# Designing a minibinder for the PhoH2 PINc domain

The target is the PINc domain of PhoH2 from Mycolicibacterium smegmatis.

Target sequence: RTYVLDTSVLLSDPWACTRFAEHEVVVPLVVISELEAKRHHHELGWFARQALRMFDDMRLEHGRLDQPVPVGTQGGTLHVELNHSDPSVLPAGFRNDSNDARILTVAANLAAEGKHVTLVSKDIPLRV

Starting binder: QLIPRDAEVYRARVGEFVAYLYAPIFGVRTVFASSPELFNAELIELVLDLADLPNLSAEDAERVRRRAERLGLDFDRVN

Predicted structure:
């Protein structure tokens, strides 16, 4: 399976990408940008910095993160997704430039390729 | 958030783990969890299989139900 992690997950557990067993973990680029925006947040800053440090360490070890790198102990992979931003996977009325829409667009593009995609978040949408 | 108001929503609960599963939106299922640090692939996959019970074989559906029962996992539609 393919798991797309949003920013709220990494702000709760910077090492969450290691807990998906043999599966593929995908972090959209916009998530990295959101973590950077939280780097000096009075409450979330520590979590954001730990996640960014983990990504920096992986990039130094493997050279690049836009290709799958091993994570965890069960054959899982992680990459930062720079592409899969084709907006045509969403209806025209649903396209916007919000970060939530960009993350969903990446997930929907991966699903359109035939991957079994699950978007994981901590933010419970209060339906409304 | 882009989730339709009438989307099917399920809640999975076991101990302190609580997750909400939404019906697919543009081919993507979304799982929201109160304690994402308790996530693991096996637990999320069980939640996904419970939501997909009608599409499973009778053998697979029974296997999935027994796993949920052994774990004490509550799984309910909430809307």

All structures and effects on binding described here are computed, not measured.

## Step 1

Q: What happens when the binder's third strand takes the mutation F32S?

A: It is predicted to impair binding severely. F32 lies against target S121, D123, I124 and P125, and with serine the binder has no reliable placement. Serine is probably too small to cover this patch. The starting binder remains the working design.

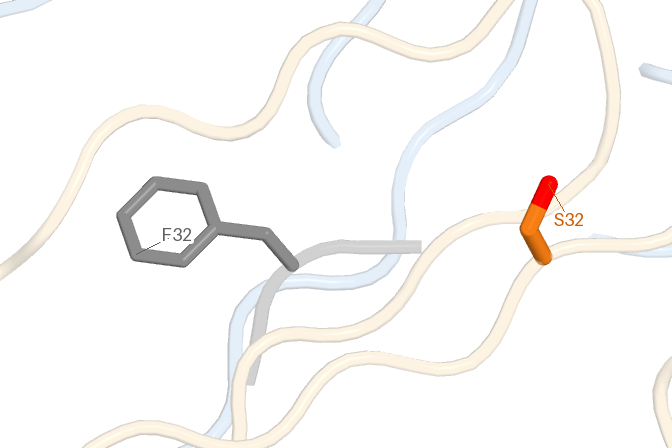
F32S, with the old binder overlaid on the new pose, the old side chain gray and the new one orange; target residues, blue in close-ups, are too distant to appear. The close-ups each come from a single predicted structure, whose polar contacts are dashed; the description keeps to bonds found in a majority of the models.

## Step 2

Q: How does the binder fare with I3W and N40Y in its loops and Y20V and R29I in its strands?

A: The set is predicted to diminish binding greatly and is discarded. Beforehand, I3 touches target P125, R29 pairs its backbone with target L119, and Y20 and N40 only graze the surface. No dependable complex emerges afterward, and no single mutation can be blamed.

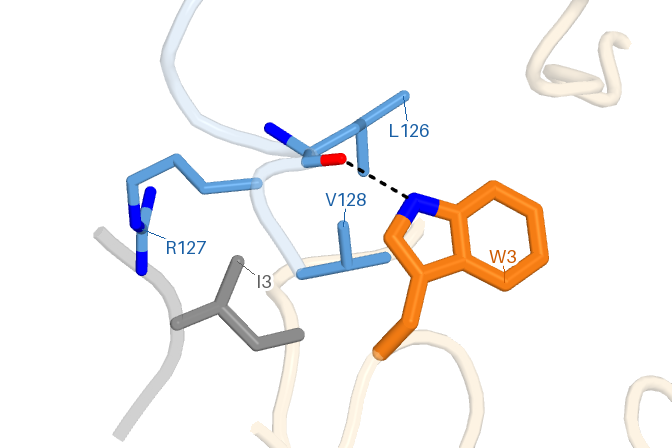
I3W near target L126, R127 and V128, with the old binder overlaid on the new pose.

## Step 3

Q: What does L48A, in the binder's first helix, do?

A: It is predicted to improve binding. L48 rests against target R1, whereas the shorter alanine makes no lasting contact, so the contacts do not explain the gain. L48A enters the working design.

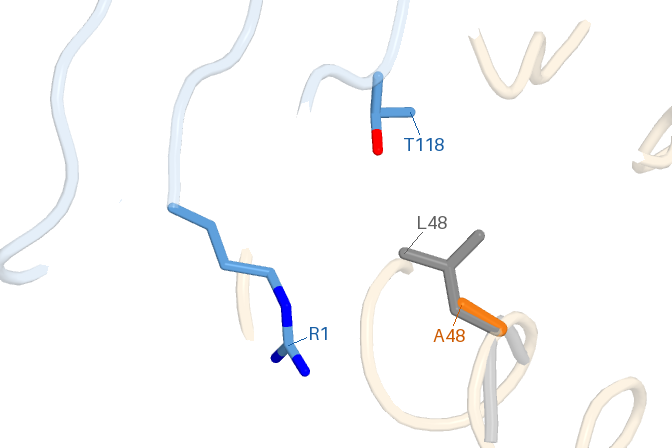
L48A beside target R1 and T118.

## Step 4

Q: What follows from R29H and S34M in the binder's third strand, with P36Y and N40Y in the next loop?

A: Together they are predicted to impair binding, and none is kept. H29 retains the backbone hydrogen bonds to target V117 and L119, and M34 only brushes the target. P36's packing against target S12 and K122 disappears, and neither tyrosine finds a steady partner. Binder A41 also loses its backbone bond to target R19, so a disturbed loop may be responsible.

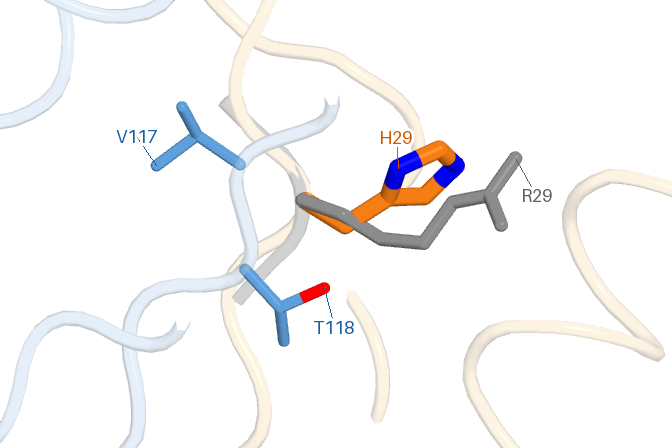
R29H beside target V117 and T118.

## Step 5

Q: Y22F removes a hydroxyl from the binder's second strand. What is the effect?

A: The mutation is predicted to diminish binding sharply. Y22 sits against target P125, but with phenylalanine the binder cannot be placed with confidence. That packing contact does not explain why the hydroxyl matters in this sequence. The working design is unchanged.

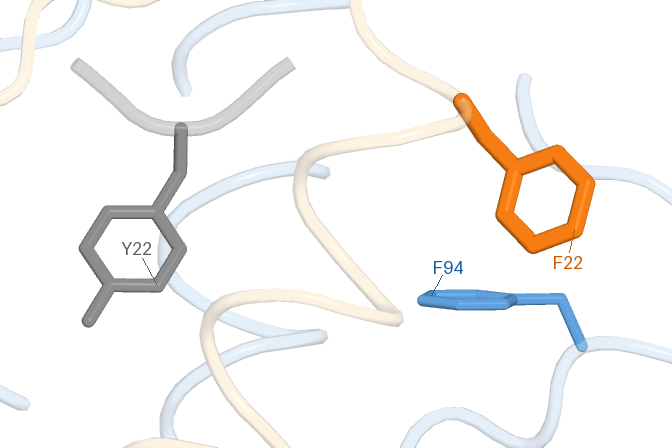
Y22F near target F94, with the old binder overlaid on the new pose.

## Step 6

Q: Suppose F39I alters the loop before the binder's first helix while A48L restores that helix's leucine. What results?

A: The pair is predicted to boost binding, and both are kept. Like F39, I39 contacts target V9 and V120, but it also reaches target F20. L48 regains target R1.

The working design now differs from the start only by F39I, so isoleucine accounts for the advance over that sequence. Its compact, branched side chain may fit this hydrophobic patch better than a flat ring.

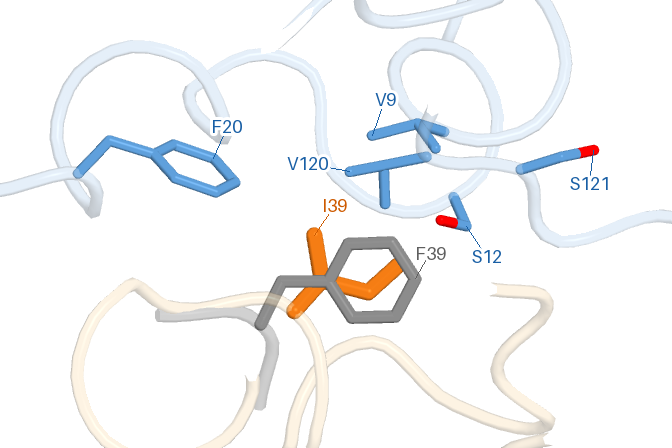
F39I among target V9, S12, F20, V120 and S121.

## Step 7

Q: How does I3L, near the binder's N terminus, affect the complex?

A: It is predicted to impair binding and is dropped. I3 leans on target P125, while leucine holds no steady contact, and neighboring binder L2 loses target F94. The two side chains are the same size, which suggests that the position of the branch matters.

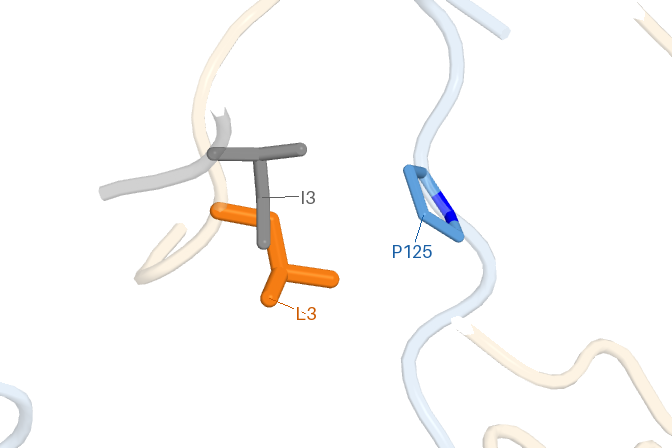
I3L beside target P125.

## Step 8

Q: What if I3Y in the binder's N-terminal loop accompanies F32R in its third strand?

A: Predicted binding is about the same, and neither is adopted. Y3 gives up isoleucine's contact with target P125. R32 loses the ring's packing against target S121 and P125 but forms a salt bridge with target D123, while binder Y20 picks up target P125. These gains may offset the losses.

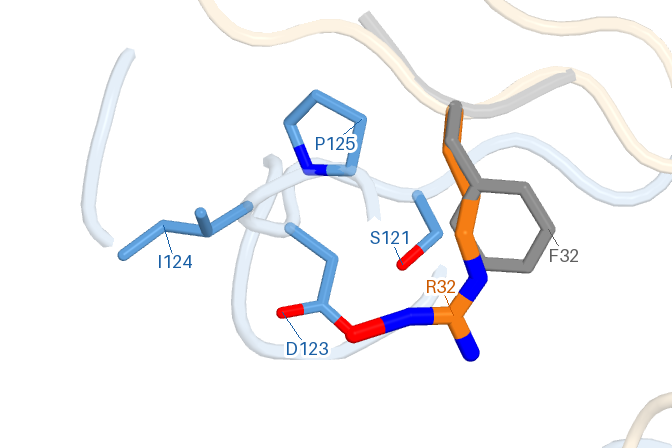
F32R with target S121, D123, I124 and P125.

## Step 9

Q: The binder takes Y22F and T30V in its strands, F26Y in the loop between them and E62A in its second helix. How does it do?

A: The combination is predicted to improve binding, and all four join the working design. Y26 keeps an aromatic ring on target L90, P91 and L104, though it leaves target F94. V30 contacts target L119 as threonine does, and its nonpolar side chain may suit that leucine better. Position 22 loses target P125, and position 62 has no steady contact before or after.

No one mutation can be credited. Still, Y22F is damaging alone in step 5, so its effect appears to depend on the surrounding sequence.

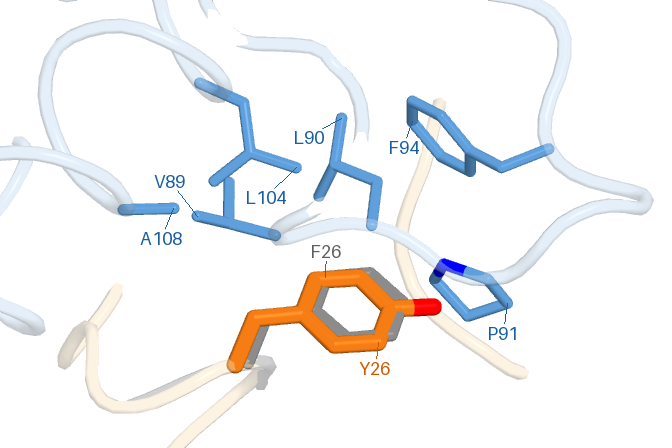
F26Y among target V89, L90, P91, F94, L104 and A108.

## Step 10

Q: What comes of R29L alone, in the binder's third strand?

A: It is predicted to impair binding greatly and is set aside. Leucine preserves the backbone bonds to target V117 and L119 and adds contact with target T118. However, the binder shifts, parting its L2 from target A101 and its Y26 from target L104. The wider movement may outweigh the local gain.

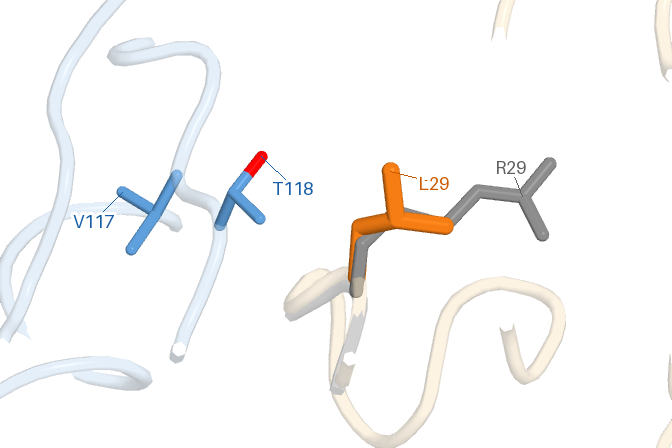
R29L beside target V117 and T118.

## Step 11

Q: Consider A33T in the binder's third strand, E37N in the following loop, and L48S and D49E in the first helix. What is their joint effect?

A: They are predicted to leave binding roughly unchanged, so the working design stands. T33 keeps the backbone bond to target S121 and adds packing against target K122, while N37 loses a backbone bond to that lysine. S48 only skims target R1, Y3 and T118, which leucine covers, and E49 loses the salt bridge to target R1. New contacts, including a backbone bond from binder L2 to target R127, may compensate.

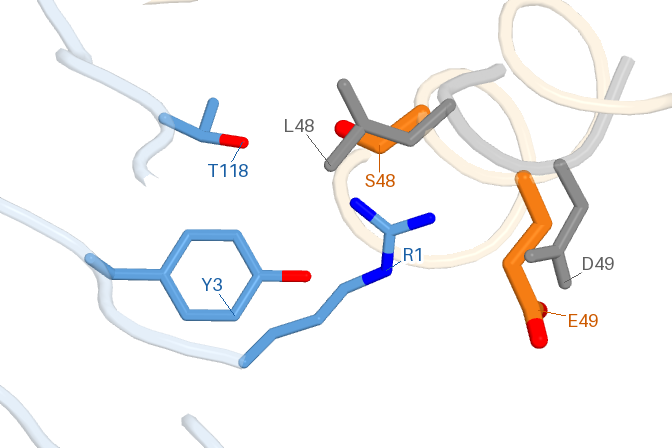
L48S and D49E with target R1, Y3 and T118.

## Step 12

Q: How does the binder respond to the loop mutations Y26F and I39F, plus S34N in the third strand and L48E in the first helix?

A: This set is predicted to diminish binding and is not retained. F26 regains target F94, and N34 hardly meets the target. E48 trades leucine's packing against target R1 and Y3 for a salt bridge to that arginine and a hydrogen bond to target T118. F39 loses target D13, A16 and F20 and lies toward target V120 and S121 instead, a plausible cost that this step does not isolate.

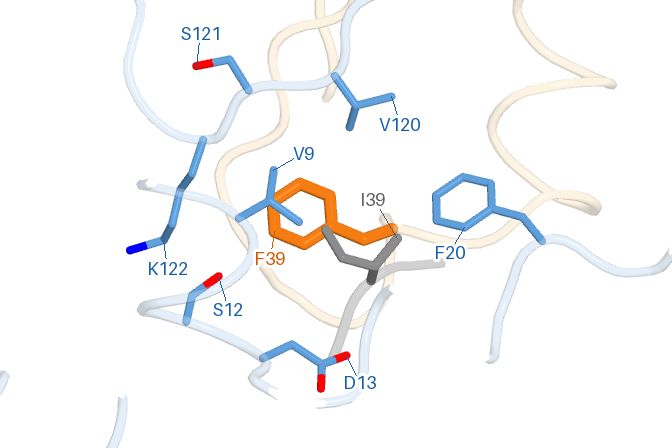
I39F among target V9, S12, D13, F20, V120, S121 and K122.

## Step 13

Q: What happens when R29L in the binder's third strand is paired with E45D in its first helix?

A: Little change in binding is predicted, and the pair is not adopted. L29 again keeps the backbone bonds and touches target T118. D45 preserves glutamate's salt bridge to target R1 and hydrogen bond to target H23, and adds a hydrogen bond to target Y3. Comparison with step 10 suggests that the shorter acid offsets the cost of R29L, though E45D is untested alone.

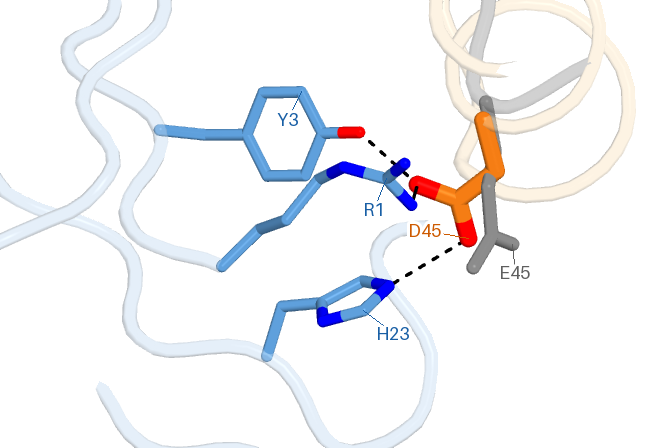
E45D with target R1, Y3 and H23.

## Step 14

Q: What do V18G, in the binder's second strand, and the loop mutation I39F do together?

A: They are predicted to impair binding and are dropped. Position 18 has no lasting target contact in either form, although glycine could loosen the strand. F39 again gains target V120 while giving up target D13, A16 and F20. Either mutation could contribute.

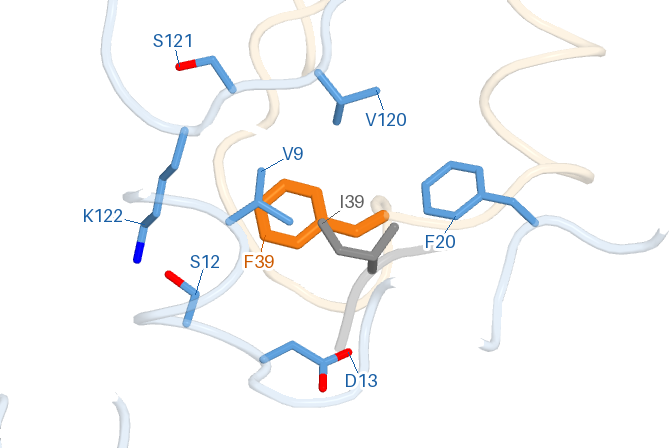
I39F with nearby target residues, including V9, D13, F20 and V120.

## Step 15

Q: Where do Y20A in the second strand, Y26M and L38H in loops, and A41I in the first helix leave the binder?

A: These mutations are predicted to diminish binding drastically, and none is kept. In the working design, Y26 covers target L90, P91 and L104, L38 meets target D13, A41 meets target F20, and Y20 has no steady partner. The variant has no trustworthy bound arrangement, perhaps because several contact points change at once.

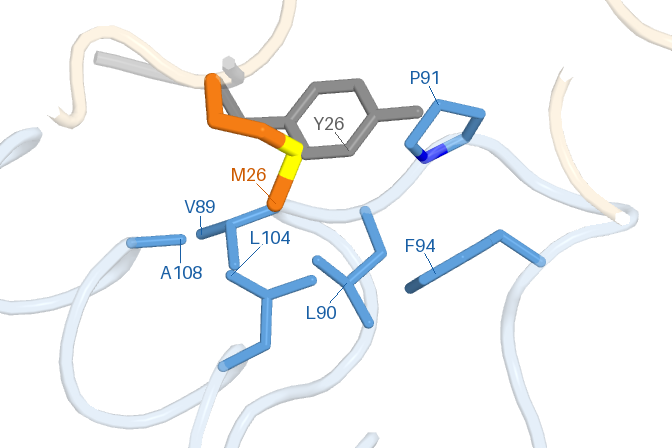
Y26M with target V89, L90, P91, F94, L104 and A108.

## Step 16

Q: What if the binder receives only the two loop mutations Y26F and I39F?

A: The pair is predicted to impair binding severely and is rejected. Y26 ordinarily rests on the patch around target L90, and I39 on the patch around target V9, but the new complex is too uncertain to assign contacts. Both mutations occur in step 12 with a milder loss, another sign that context matters.

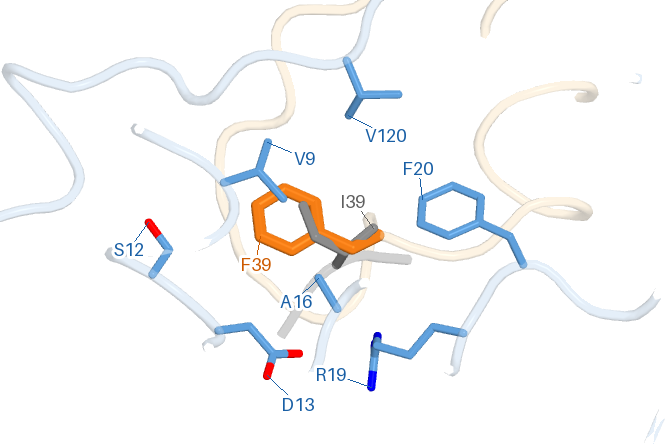
I39F with target V9, S12, D13, A16, R19, F20 and V120.

## Step 17

Q: How do F32Y in the binder's third strand and S35Q in the adjoining loop play out?

A: They are predicted to diminish binding greatly, so the working design holds. Y32 keeps target S121 and P125 and adds target D123, while Q35 loses only a glancing touch on target K122. These local changes hardly explain the drop. Losses elsewhere may matter, as binder Q1 leaves target V128 and binder L2 leaves target L104.

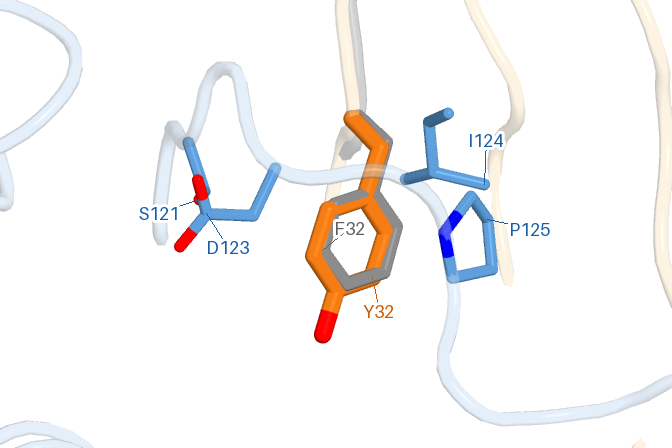
F32Y with target S121, D123, I124 and P125.

## Step 18

Q: What is the result of F22Y in the binder's second strand, P36A and I39F in a loop, and D49E in the first helix?

A: The group is predicted to impair binding heavily and is discarded. Y22 gains a hydrogen bond to the backbone of target L126, and position 36 switches its backbone bond from target K122 to target R19. F39 loses target D13, A16 and F20, while E49 and neighboring L48 both lose target R1. Weakening those two sites together may explain the outcome.

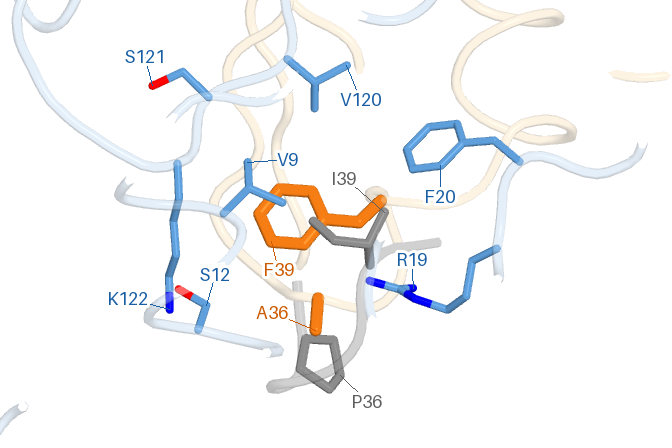
I39F and P36A with target V9, S12, R19, F20, V120, S121 and K122.

## The resulting design

The best design is the one from step 9, which carries Y22F, F26Y, T30V, F39I and E62A relative to the start. It is predicted to bind far better than the starting binder, with moderate confidence in the modelled interface.

Final binder: QLIPRDAEVYRARVGEFVAYLFAPIYGVRVVFASSPELINAELIELVLDLADLPNLSAEDAARVRRRAERLGLDFDRVN

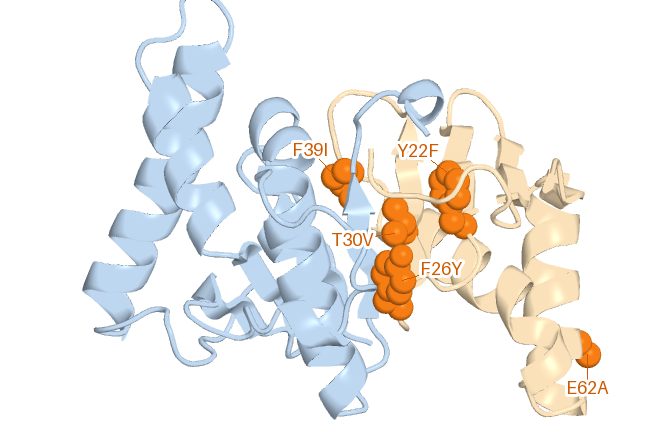
The final complex, with the target pale blue, the binder pale orange and side chains that differ from the start as orange spheres.

## What this target wants

The predictions favor a binder strand that pairs with the target's own, with backbone bonds from binder positions 29, 31 and 33 to target V117, L119 and S121. Nonpolar side chains support it: V28 on target L104, A107 and A108, V30 on target L119, and F32 on target P125. Binder L2 and an aromatic ring at 26 cover the hydrophobic surface around target L104.

At binder position 39, the predictions favor isoleucine against target V9, A16 and F20, and every variant that restores phenylalanine fares worse, though always alongside other mutations. Acidic residues at 45 and 49 complement target R1, while position 48 is more permissive.

The binder mutations to avoid on their own are F32S, I3L and R29L, along with Y22F in the setting of step 5. Some costly mutations are tolerated in combination, so each is best judged within the full sequence.